The binder covers a patch of the addiction module toxin RelE, from candidate phyla bacteria, where a long helix lies beside several strands and their connecting loops. Aromatic and aliphatic side chains share this surface with charged and polar ones. The binder is a 91-residue helical minibinder that meets it mainly through its first two helices.

Target sequence: MDLIDCGNDLILSDLKRLKKLKSLKEDLKKYFNYHQNQARNGGNLSCQIATNQGFKICKQRVGTSNPKMSPSEGCRLWFVITQDGYYVKCLLYSAKEEKKFPKRKCFDAVYCKLSEFLDR

Starting binder sequence: DDDDDDDDYERHFLSNYGLLPESKFKKLLKLFYGKKADRLIKLYEELDIDSVTSEEEAKEKAKKIMEAGKNDEVIKNFGEFVEIVALRRLQ

Predicted complex (target, then binder):
């Protein structure tokens, strides 16, 4: 499956909050390529946490190159892949912010961003 | 770091789509299901899911979709989604 990167428009406020992670936009591009490679193998993504009804909800640990951080130290990216291959980044936060983002709040954020995406 | 894969959150997430207006719900189906969406929308309209007024009726209609999709996993899973959405609308 070929993925369509829908860009960063839904996570711009998250990126502003995380501006000290200078390479983060470039790091996210590398993770898109990683997920694209996994999707081409026709299986579930290693970061997939839920699938129902023809779409996938995924949580990826994101390492950064500047400052250099491992995936566990870096960020958490929540994104959705639709059946037609739209790759929609919905929520991004750092490992330091983890306590502010319990799983239920993350799913609610994904719902809100997909609803916003549909209005565009 | 929380890596819990609890399916209860997925059901909650899906139930929220029962709150969408019909036109937006159909856009969601096209986004989620792609080329298969037209068939699913046709089933949704033919069974008159929007007019459901009881939990028993919602489950009956969802069961009809699942039986129609007996040999098609996408249609079967759509029947489960319809049940979740219809039940949320009755609240």
């Amino acid at each position: 499956m070929d993925l369509i990167d829908c860009g960063n428009d839904l996570i711009l406020s998250d990126l502003k909050r995380l501006k000290k992670l200078k390479s983060l936009k470039e790091d996210l591009k590398k993770y898109f390529n990683y997920h694209q490679n996994q999707a081409r193998n026709g299986g579930n993504l290693s970061c997939q946490i839920a699938t129902n009804q023809g779409f996938k909800i995924c949580k990826q640990r994101v390492g950064t190159s500047n400052p250099k951080m491992s995936p566990s130290e870096g960020c958490r990216l929540w994104f959705v892949i639709t059946q037609d291959g739209y790759y929609v980044k919905c929520l991004l936060y750092s490992a330091k912010e983890e306590k502010k983002f319990p799983k239920r709040k993350c799913f609610d954020a994904v719902y809100c961003k997909l609803s916003e995406f549909l209005d565009r | 770091d929380d890596d819990d894969d609890d399916d209860d959150y997925e059901r909650h997430f899906l139930s929220n789509y029962g709150l969408l207006p019909e036109s937006k719900f159909k856009k969601l189906l096209k986004l989620f299901y792609g080329k298969k969406a037209d068939r699913l929308i046709k089933l949704y309209e033919e069974l008159d899911i929007d007019s459901v007024t009881s939990e028993e009726e919602a489950k009956e209609k969802a069961k009809k979709i699942m039986e129609a999709g007996k040999n098609d996993e996408v249609i079967k899973n759509f029947g489960e989604f319809v049940e979740i959405v219809a039940l949320r609308r009755l609240q």

All structures and binding changes here come from computer prediction, and none was measured at the bench. Mutations are always in the binder, and each variant is compared with the working design, the best one up to that point.

In the binder's first helix, Y9 rests against target K103, R104 and F107, while F13 sits among target F55, I57, F107, V110 and Y111. Does predicted binding get worse or better with Y9K and F13V?

Result: Worse, most likely. The variant cannot be placed reliably on the target, so its contacts are unknown. Valine may underfill the hydrophobic pocket, and lysine may be repelled by target K103 and R104, but the two effects cannot be separated.

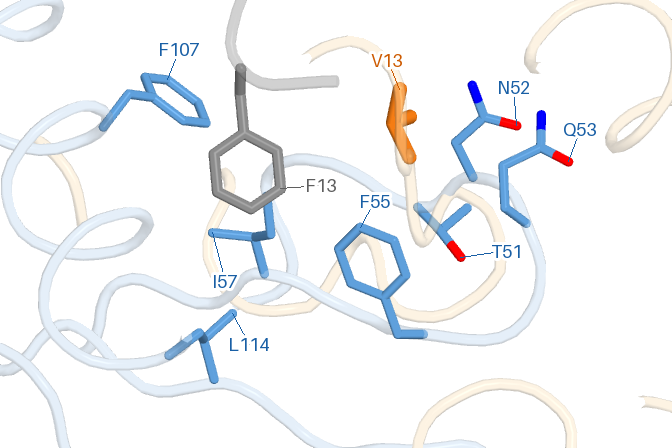
F13V, overlaid on the earlier design's pose, with the old side chain gray, the new one orange and target residues including F55, I57 and F107 blue. Throughout, dashed lines are the polar contacts of just the one model drawn; some don't hold up in repeat predictions, and the text doesn't count them.

Binder D1 lies near the like-charged target E98, and binder E10 leans on target A50. Do D1P and E10N favour predicted binding or disfavour it?

Result: They disfavour it. No dependable arrangement of the complex emerges. Removing a charge repulsion might be expected to help, so the earlier contacts offer no clear explanation.

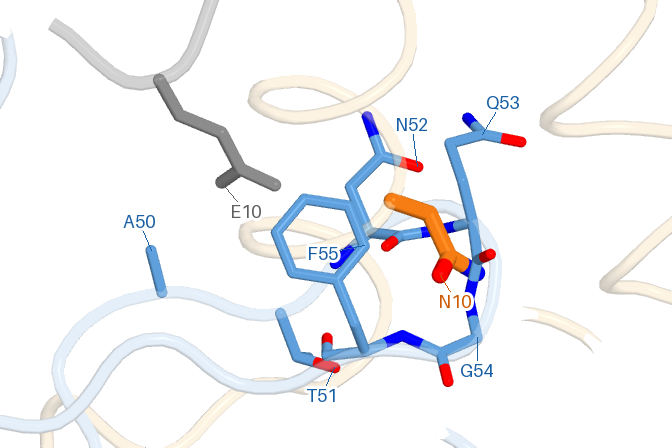
E10N, overlaid on the earlier design's pose, beside the target stretch from A50 to F55.

In the binder's second helix, K27 grazes target L118, and L31 nestles against target T82, F117 and L118. Is K27R with L31I predicted to be a gain-of-affinity change?

Result: No, it reduces predicted affinity, and the binder's position becomes uncertain. Both mutations preserve chemical character, so shape may matter: isoleucine branches closer to the backbone than leucine. The arginine could also contribute.

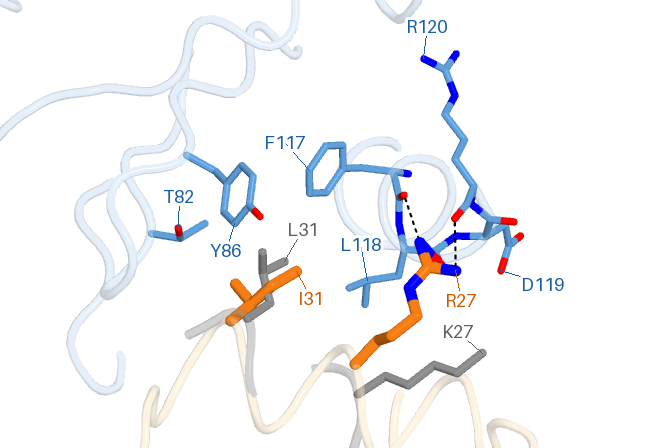
L31I and K27R with target T82, Y86, F117 and L118.

Binder Y17, in the first helix, lies against target Y111, while D38, in the third, has no lasting contact with the target. Is Y17L with D38P predicted to be affinity-enhancing, affinity-reducing or affinity-neutral?

Result: Affinity-enhancing in the prediction, by a large margin, and both mutations enter the working design. L17 still meets target Y111, and neighbouring binder N16 gains a hydrogen bond to target D108. The smaller leucine may let the helix settle more snugly, or proline may adjust the binder's fold from a distance. Neither can be credited alone.

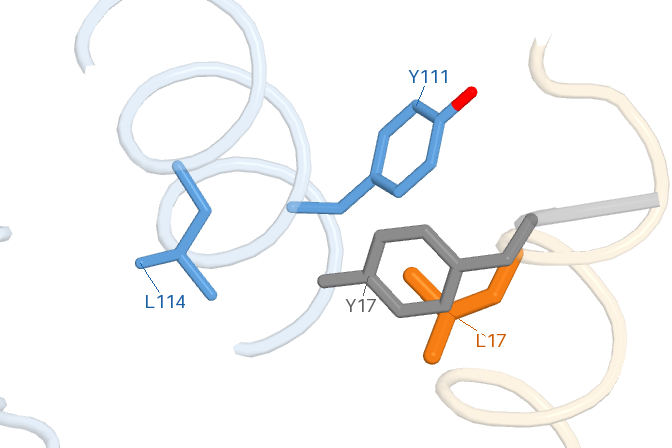
Y17L beside target Y111 and L114.

Binder K27 lightly brushes target L118. N77, in the binder's fifth helix, rests on target N52 and hydrogen-bonds to its backbone. If K27E and N77D were made, would predicted binding suffer?

Result: Yes, predicted binding would suffer greatly. There is no trustworthy pose to inspect. Aspartate lacks the amide hydrogen-bond donor of asparagine, which could break the link to the target loop, and both mutations make the binder more negative. Either effect might be responsible.

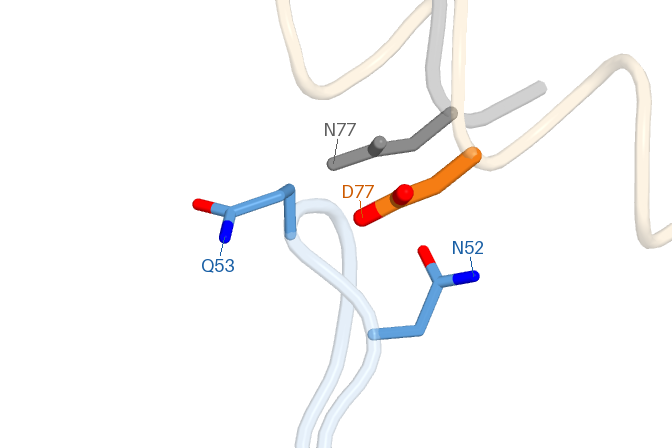
N77D beside target N52 and Q53.

Binder L19, in the first helix, only skims target Y111, whereas binder L31 now contacts target T82, Y86, F117 and L118. Do L19V and L31F make the modelled binder stickier?

Result: No, it is predicted to be less sticky. V19 remains marginal, and F31 keeps leucine's partners while reaching target V88 too. Elsewhere, binder L14 loses target F55 and binder K24 loses target L118. The larger ring may nudge the helices out of place, although a cost from valine, a poorer helix former, is also possible.

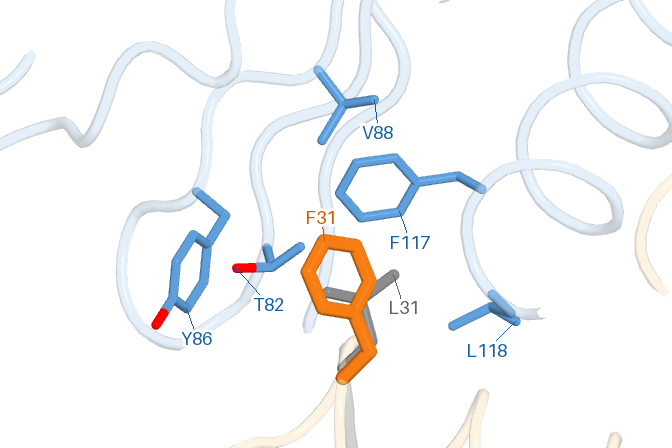
L31F among target T82, Y86, V88, F117 and L118.

Binder E10 is in faint contact with target I49, A50 and T51, and L20, in the loop after the binder's first helix, presses on target Y111. Does predicted binding get worse or better with E10Q and L20V?

Result: Much worse, most likely. The model settles on no reliable complex. The shorter valine may fall short of target Y111, but the lost charge at binder position 10 cannot be ruled out.

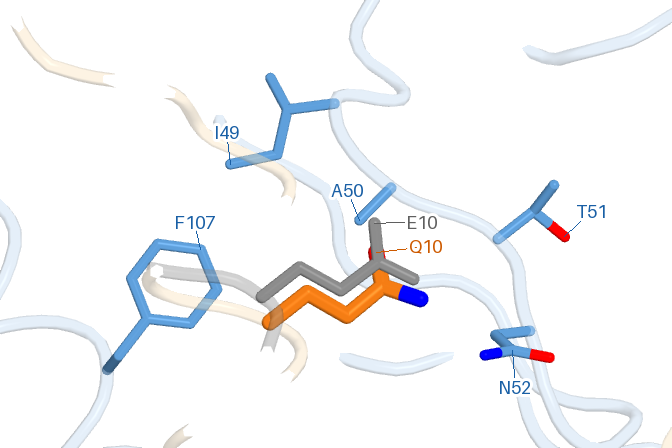
E10Q near target I49, A50, T51 and N52.

Binder E10 still just reaches target I49, A50 and T51. F32, in the second helix, contacts target F55 and L114 and shares a backbone hydrogen bond with target Q83. Do E10M and F32L favour predicted binding or disfavour it?

Result: They favour it, and both are carried forward. M10 lies along target A50, T51, N52 and F55. L32 gives up target L114 but retains F55 and the backbone bond. Among other shifts, binder Y33 gains a hydrogen bond to target N52 and binder K24 to the backbone of target S115, while binder L14 loses target F55. Flexible, nonpolar methionine plausibly suits this patch better than a carboxylate, though leucine may share the credit.

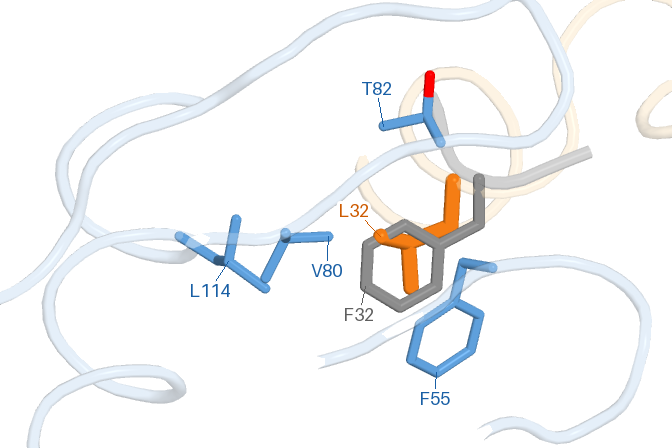
F32L with target F55, V80, T82 and L114.

Binder Y9 spreads across target K103, R104 and F107. Is Y9N predicted to be a gain-of-affinity substitution?

Result: Yes, predicted affinity improves, and N9 joins the working design. It hydrogen-bonds to target R104 and stays against F107, while no longer lying on K103. This mutation stands alone, so the gain belongs to it. A short, well-placed amide seems to be worth more here than a broad ring.

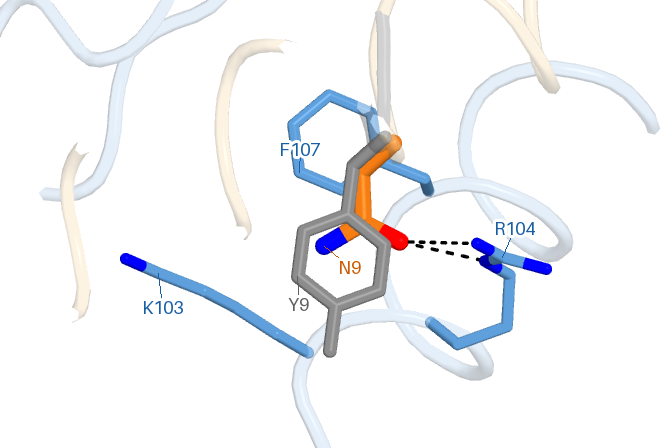
Y9N beside target K103, R104 and F107.

Binder N16 touches target Y111 and hydrogen-bonds to it through the binder backbone. E73, in the fifth helix, grazes target Q53. Should N16L with E73P be expected to enhance affinity, reduce it or leave it alone?

Result: Affinity-enhancing, as computed, and both mutations are kept. L16 preserves both interactions with target Y111, and P73 remains at the fringe of target Q53. The unchanged contacts do not explain the gain, though leucine may offer the ring a more hydrophobic neighbour and steady the helix.

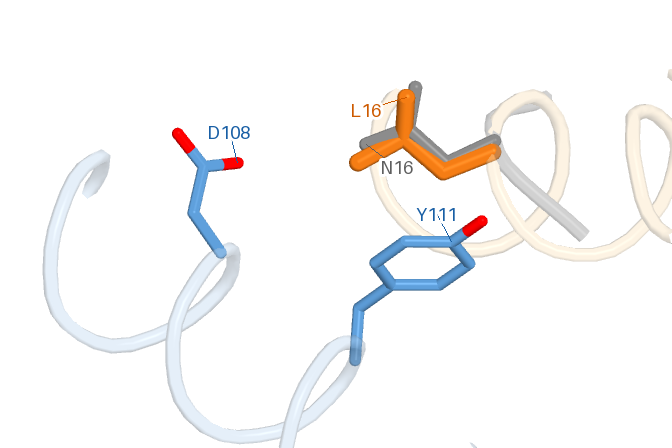
N16L beside target D108 and Y111.

Binder H12, in the first helix, lies against target R104 and hydrogen-bonds to target D108. If H12Y were made, would predicted binding suffer?

Result: Yes, binding is expected to suffer. Y12 keeps both interactions and adds target F107, but its neighbours rearrange. Binder D6 and N9 lose their salt bridge to target K103 and hydrogen bond to R104, respectively, and engage the target strand at I49 to T51. Binder L16 also loses its backbone bond to target Y111. The larger ring appears to cost more nearby than it gains.

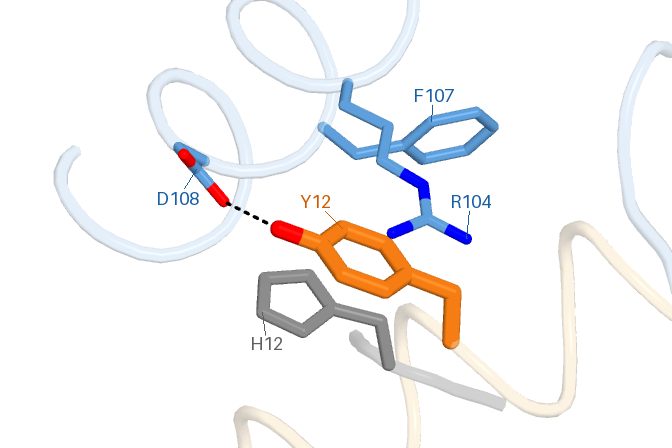
H12Y with target R104, F107 and D108.

In the second helix, binder K24 hydrogen-bonds to the side chain and backbone of target S115, lies along S115 and L118, and forms a salt bridge with D119. Binder L31 meets target T82, F117 and L118. Do K24R and L31Q make the modelled binder stickier?

Result: No, far less sticky by prediction. R24 retains only the salt bridge, and Q31 only target L118. A polar amide is probably a poor match for this largely hydrophobic site, though this variant alone cannot divide the blame.

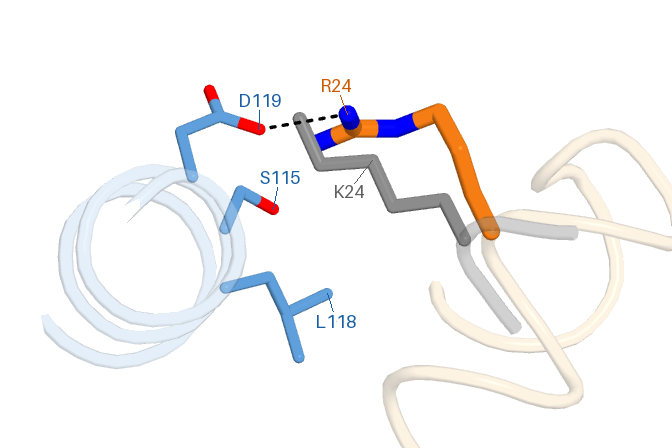
K24R beside target S115, L118 and D119.

Binder D1 now has no settled partner on the target, while binder H12 contacts target R104 and hydrogen-bonds to D108. Does predicted binding get worse or better with D1N and H12Y?

Result: Worse, most likely. N1 stays unengaged, and Y12 again adds target F107. Despite some new contacts elsewhere, the links from binder D6 to target K103 and binder N9 to target R104 vanish again, and binder F13 loses target L114. The repeated pattern points to tyrosine as the cause.

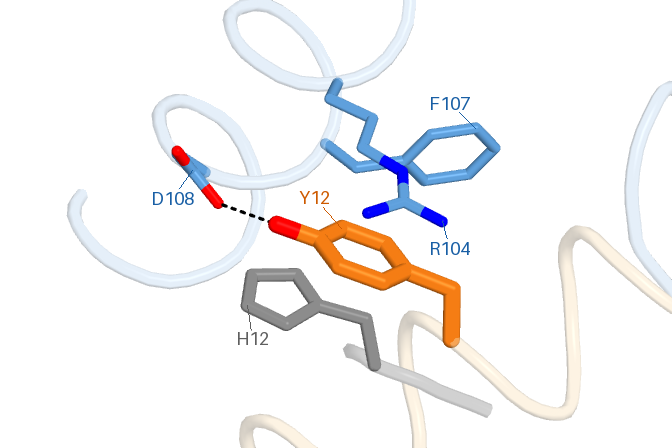
H12Y near target R104, F107 and D108.

Binder D2, at the start of the first helix, skims target K103, and binder K24 engages target S115, L118 and D119. Do D2E and K24R favour predicted binding or disfavour it?

Result: Neither, it seems, so the working design stays as it is. E2 remains peripheral. R24 keeps the hydrogen bonds to target S115 and the salt bridge to D119, and binder K27 takes up contact with target L118. Arginine thus looks tolerable, which suggests that L31Q drives the large loss when paired with K24R.

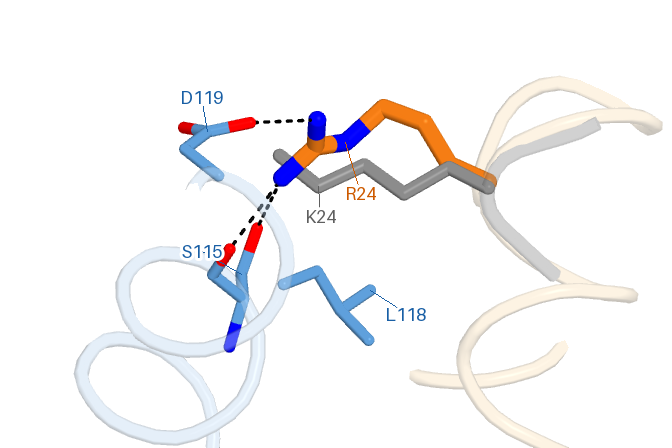
K24R with target S115, L118 and D119.

Binder N9 hydrogen-bonds to target R104 and touches F107, while binder L17 rests on target Y111. Is restoring the starting residues, with N9Y and L17Y, a predicted gain in affinity?

Result: No, it lowers predicted affinity. Y9 covers target K103, R104 and F107 without the hydrogen bond. Y17 still meets target Y111, but binder L20 loses that residue and binder F13 loses target L114. This agrees with the earlier gain from Y9N and hints, without proof, that tyrosine at position 17 crowds its neighbours.

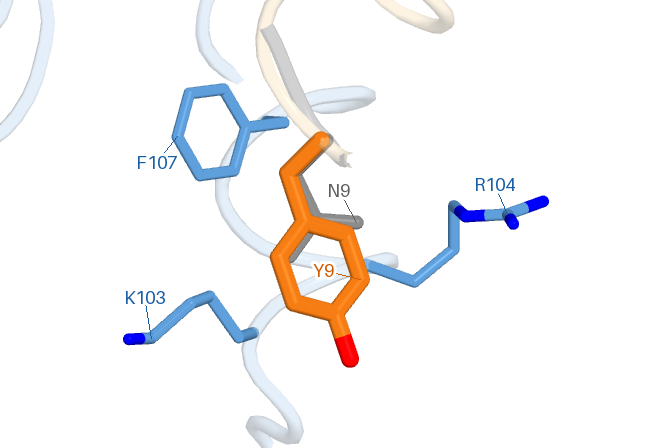
N9Y beside target K103, R104 and F107.

The neutral amide of binder N9 hydrogen-bonds to target R104, next to target F107. How would you categorise the predicted effect of N9D: affinity-enhancing, affinity-reducing or affinity-neutral?

Result: Affinity-reducing, as modelled. D9 forms a salt bridge with target R104 and touches K103 and F107, so the contacts alone do not explain the loss. Partly burying a charge beside an aromatic ring, close to the binder's already acidic N-terminus, may cost more than the salt bridge repays.

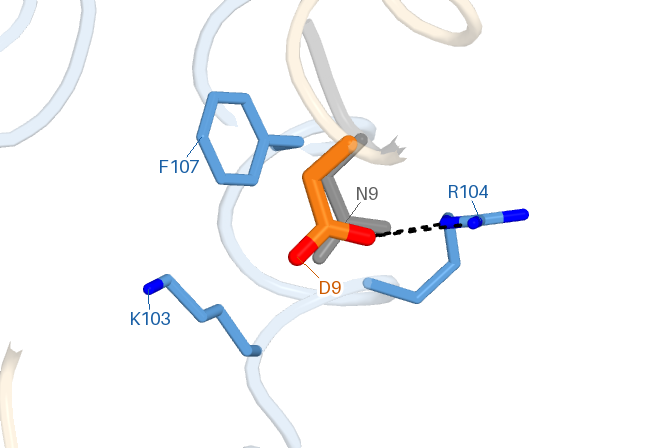
N9D with target K103, R104 and F107.

Binder N9 engages target R104 and F107, and K36, in the binder's third helix, brushes target Q83. If N9Q and K36Q were made, would predicted binding suffer?

Result: Yes, predicted binding would suffer. Q9 keeps the hydrogen bond to target R104 and lies against K103, R104 and F107, while Q36 stays marginal. Binder D5 gains a salt bridge to target K103, and binder M10 trades target N52 for I57. The longer amide may shift the helix, though K36Q could play a part.

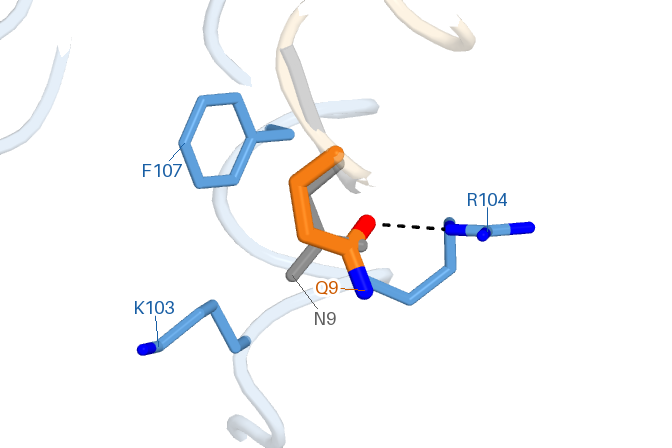
N9Q near target K103, R104 and F107.

Binder D5, early in the first helix, makes no consistent contact, while binder L31 sits against target T82, F117 and L118. Do D5W and L31V make the modelled binder stickier?

Result: No, it is computed to be less sticky. W5 spreads over target Q48 to T51, binder D3 gains a salt bridge to target K59, and binder D6 bonds backbone to backbone with target I49. V31, however, loses target T82. Valine may underfill its site, or tryptophan may draw the helix into a less favourable arrangement.

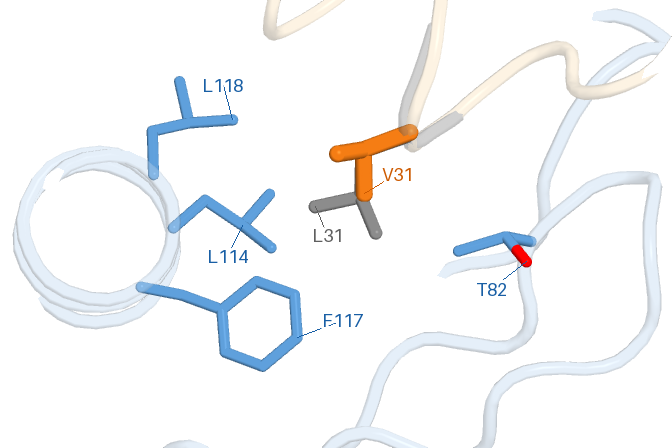
L31V among target T82, L114, F117 and L118.

Binder D6 forms a salt bridge with target K103, and binder F13 is surrounded by target F55, I57, F107, V110, Y111 and L114. Does predicted binding get worse or better with D6E and F13W?

Result: Much worse, most likely. W13 keeps the same neighbours and adds a hydrogen bond to the backbone of target F107. E6 loses the salt bridge, only grazing target I49 and K103, and binder M10 loses target N52. An overfilled pocket, the broken charge pair or both could account for the drop.

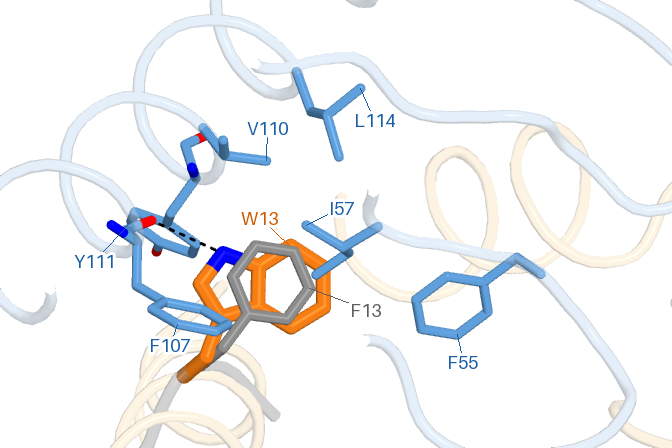
F13W among target F55, I57, F107, V110, Y111 and L114.

The best design overall carries Y9N, E10M, N16L, Y17L, F32L, D38P and E73P. It is predicted to bind far better than the starting design, and its interface is modelled with confidence.

Final binder sequence: DDDDDDDDNMRHFLSLLGLLPESKFKKLLKLLYGKKAPRLIKLYEELDIDSVTSEEEAKEKAKKIMEAGKNDPVIKNFGEFVEIVALRRLQ

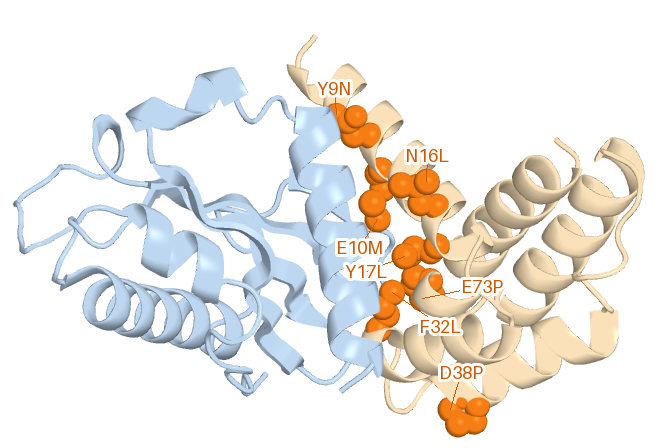
The whole final complex, with the target pale blue, the binder pale orange and side chains that differ from the start as orange spheres.

For this target, the predictions favour a hydrophobic centre built from closely fitted side chains. Binder F13 fills the pocket between target F55, I57 and the long helix. Binder leucines 16, 17 and 20 gather around target Y111, and binder M10, L14 and L32 cover target F55. Binder L31 suits the site at target T82, F117 and L118. Every variant that replaces F13 or L31 fares worse, although each also carries a second mutation.

Around that centre, the predictions favour specific polar partners: binder D6 for target K103, a short neutral amide at binder position 9 for target R104, and binder H12 for target D108. Binder position 24 suits a positive side chain, lysine or apparently arginine, facing target S115 and D119, while binder Y33 and N77 meet the target loop around N52.

The predictions argue against aspartate or tyrosine at binder position 9 and tyrosine at 12. On the less certain evidence of paired mutations, they also disfavour resizing F13, making L31 polar or differently shaped, shortening L20, and placing acids at 27 and 77. Added contacts alone are a poor guide, since several bulkier variants touch new parts of the target yet disturb existing interactions and are predicted to bind less well.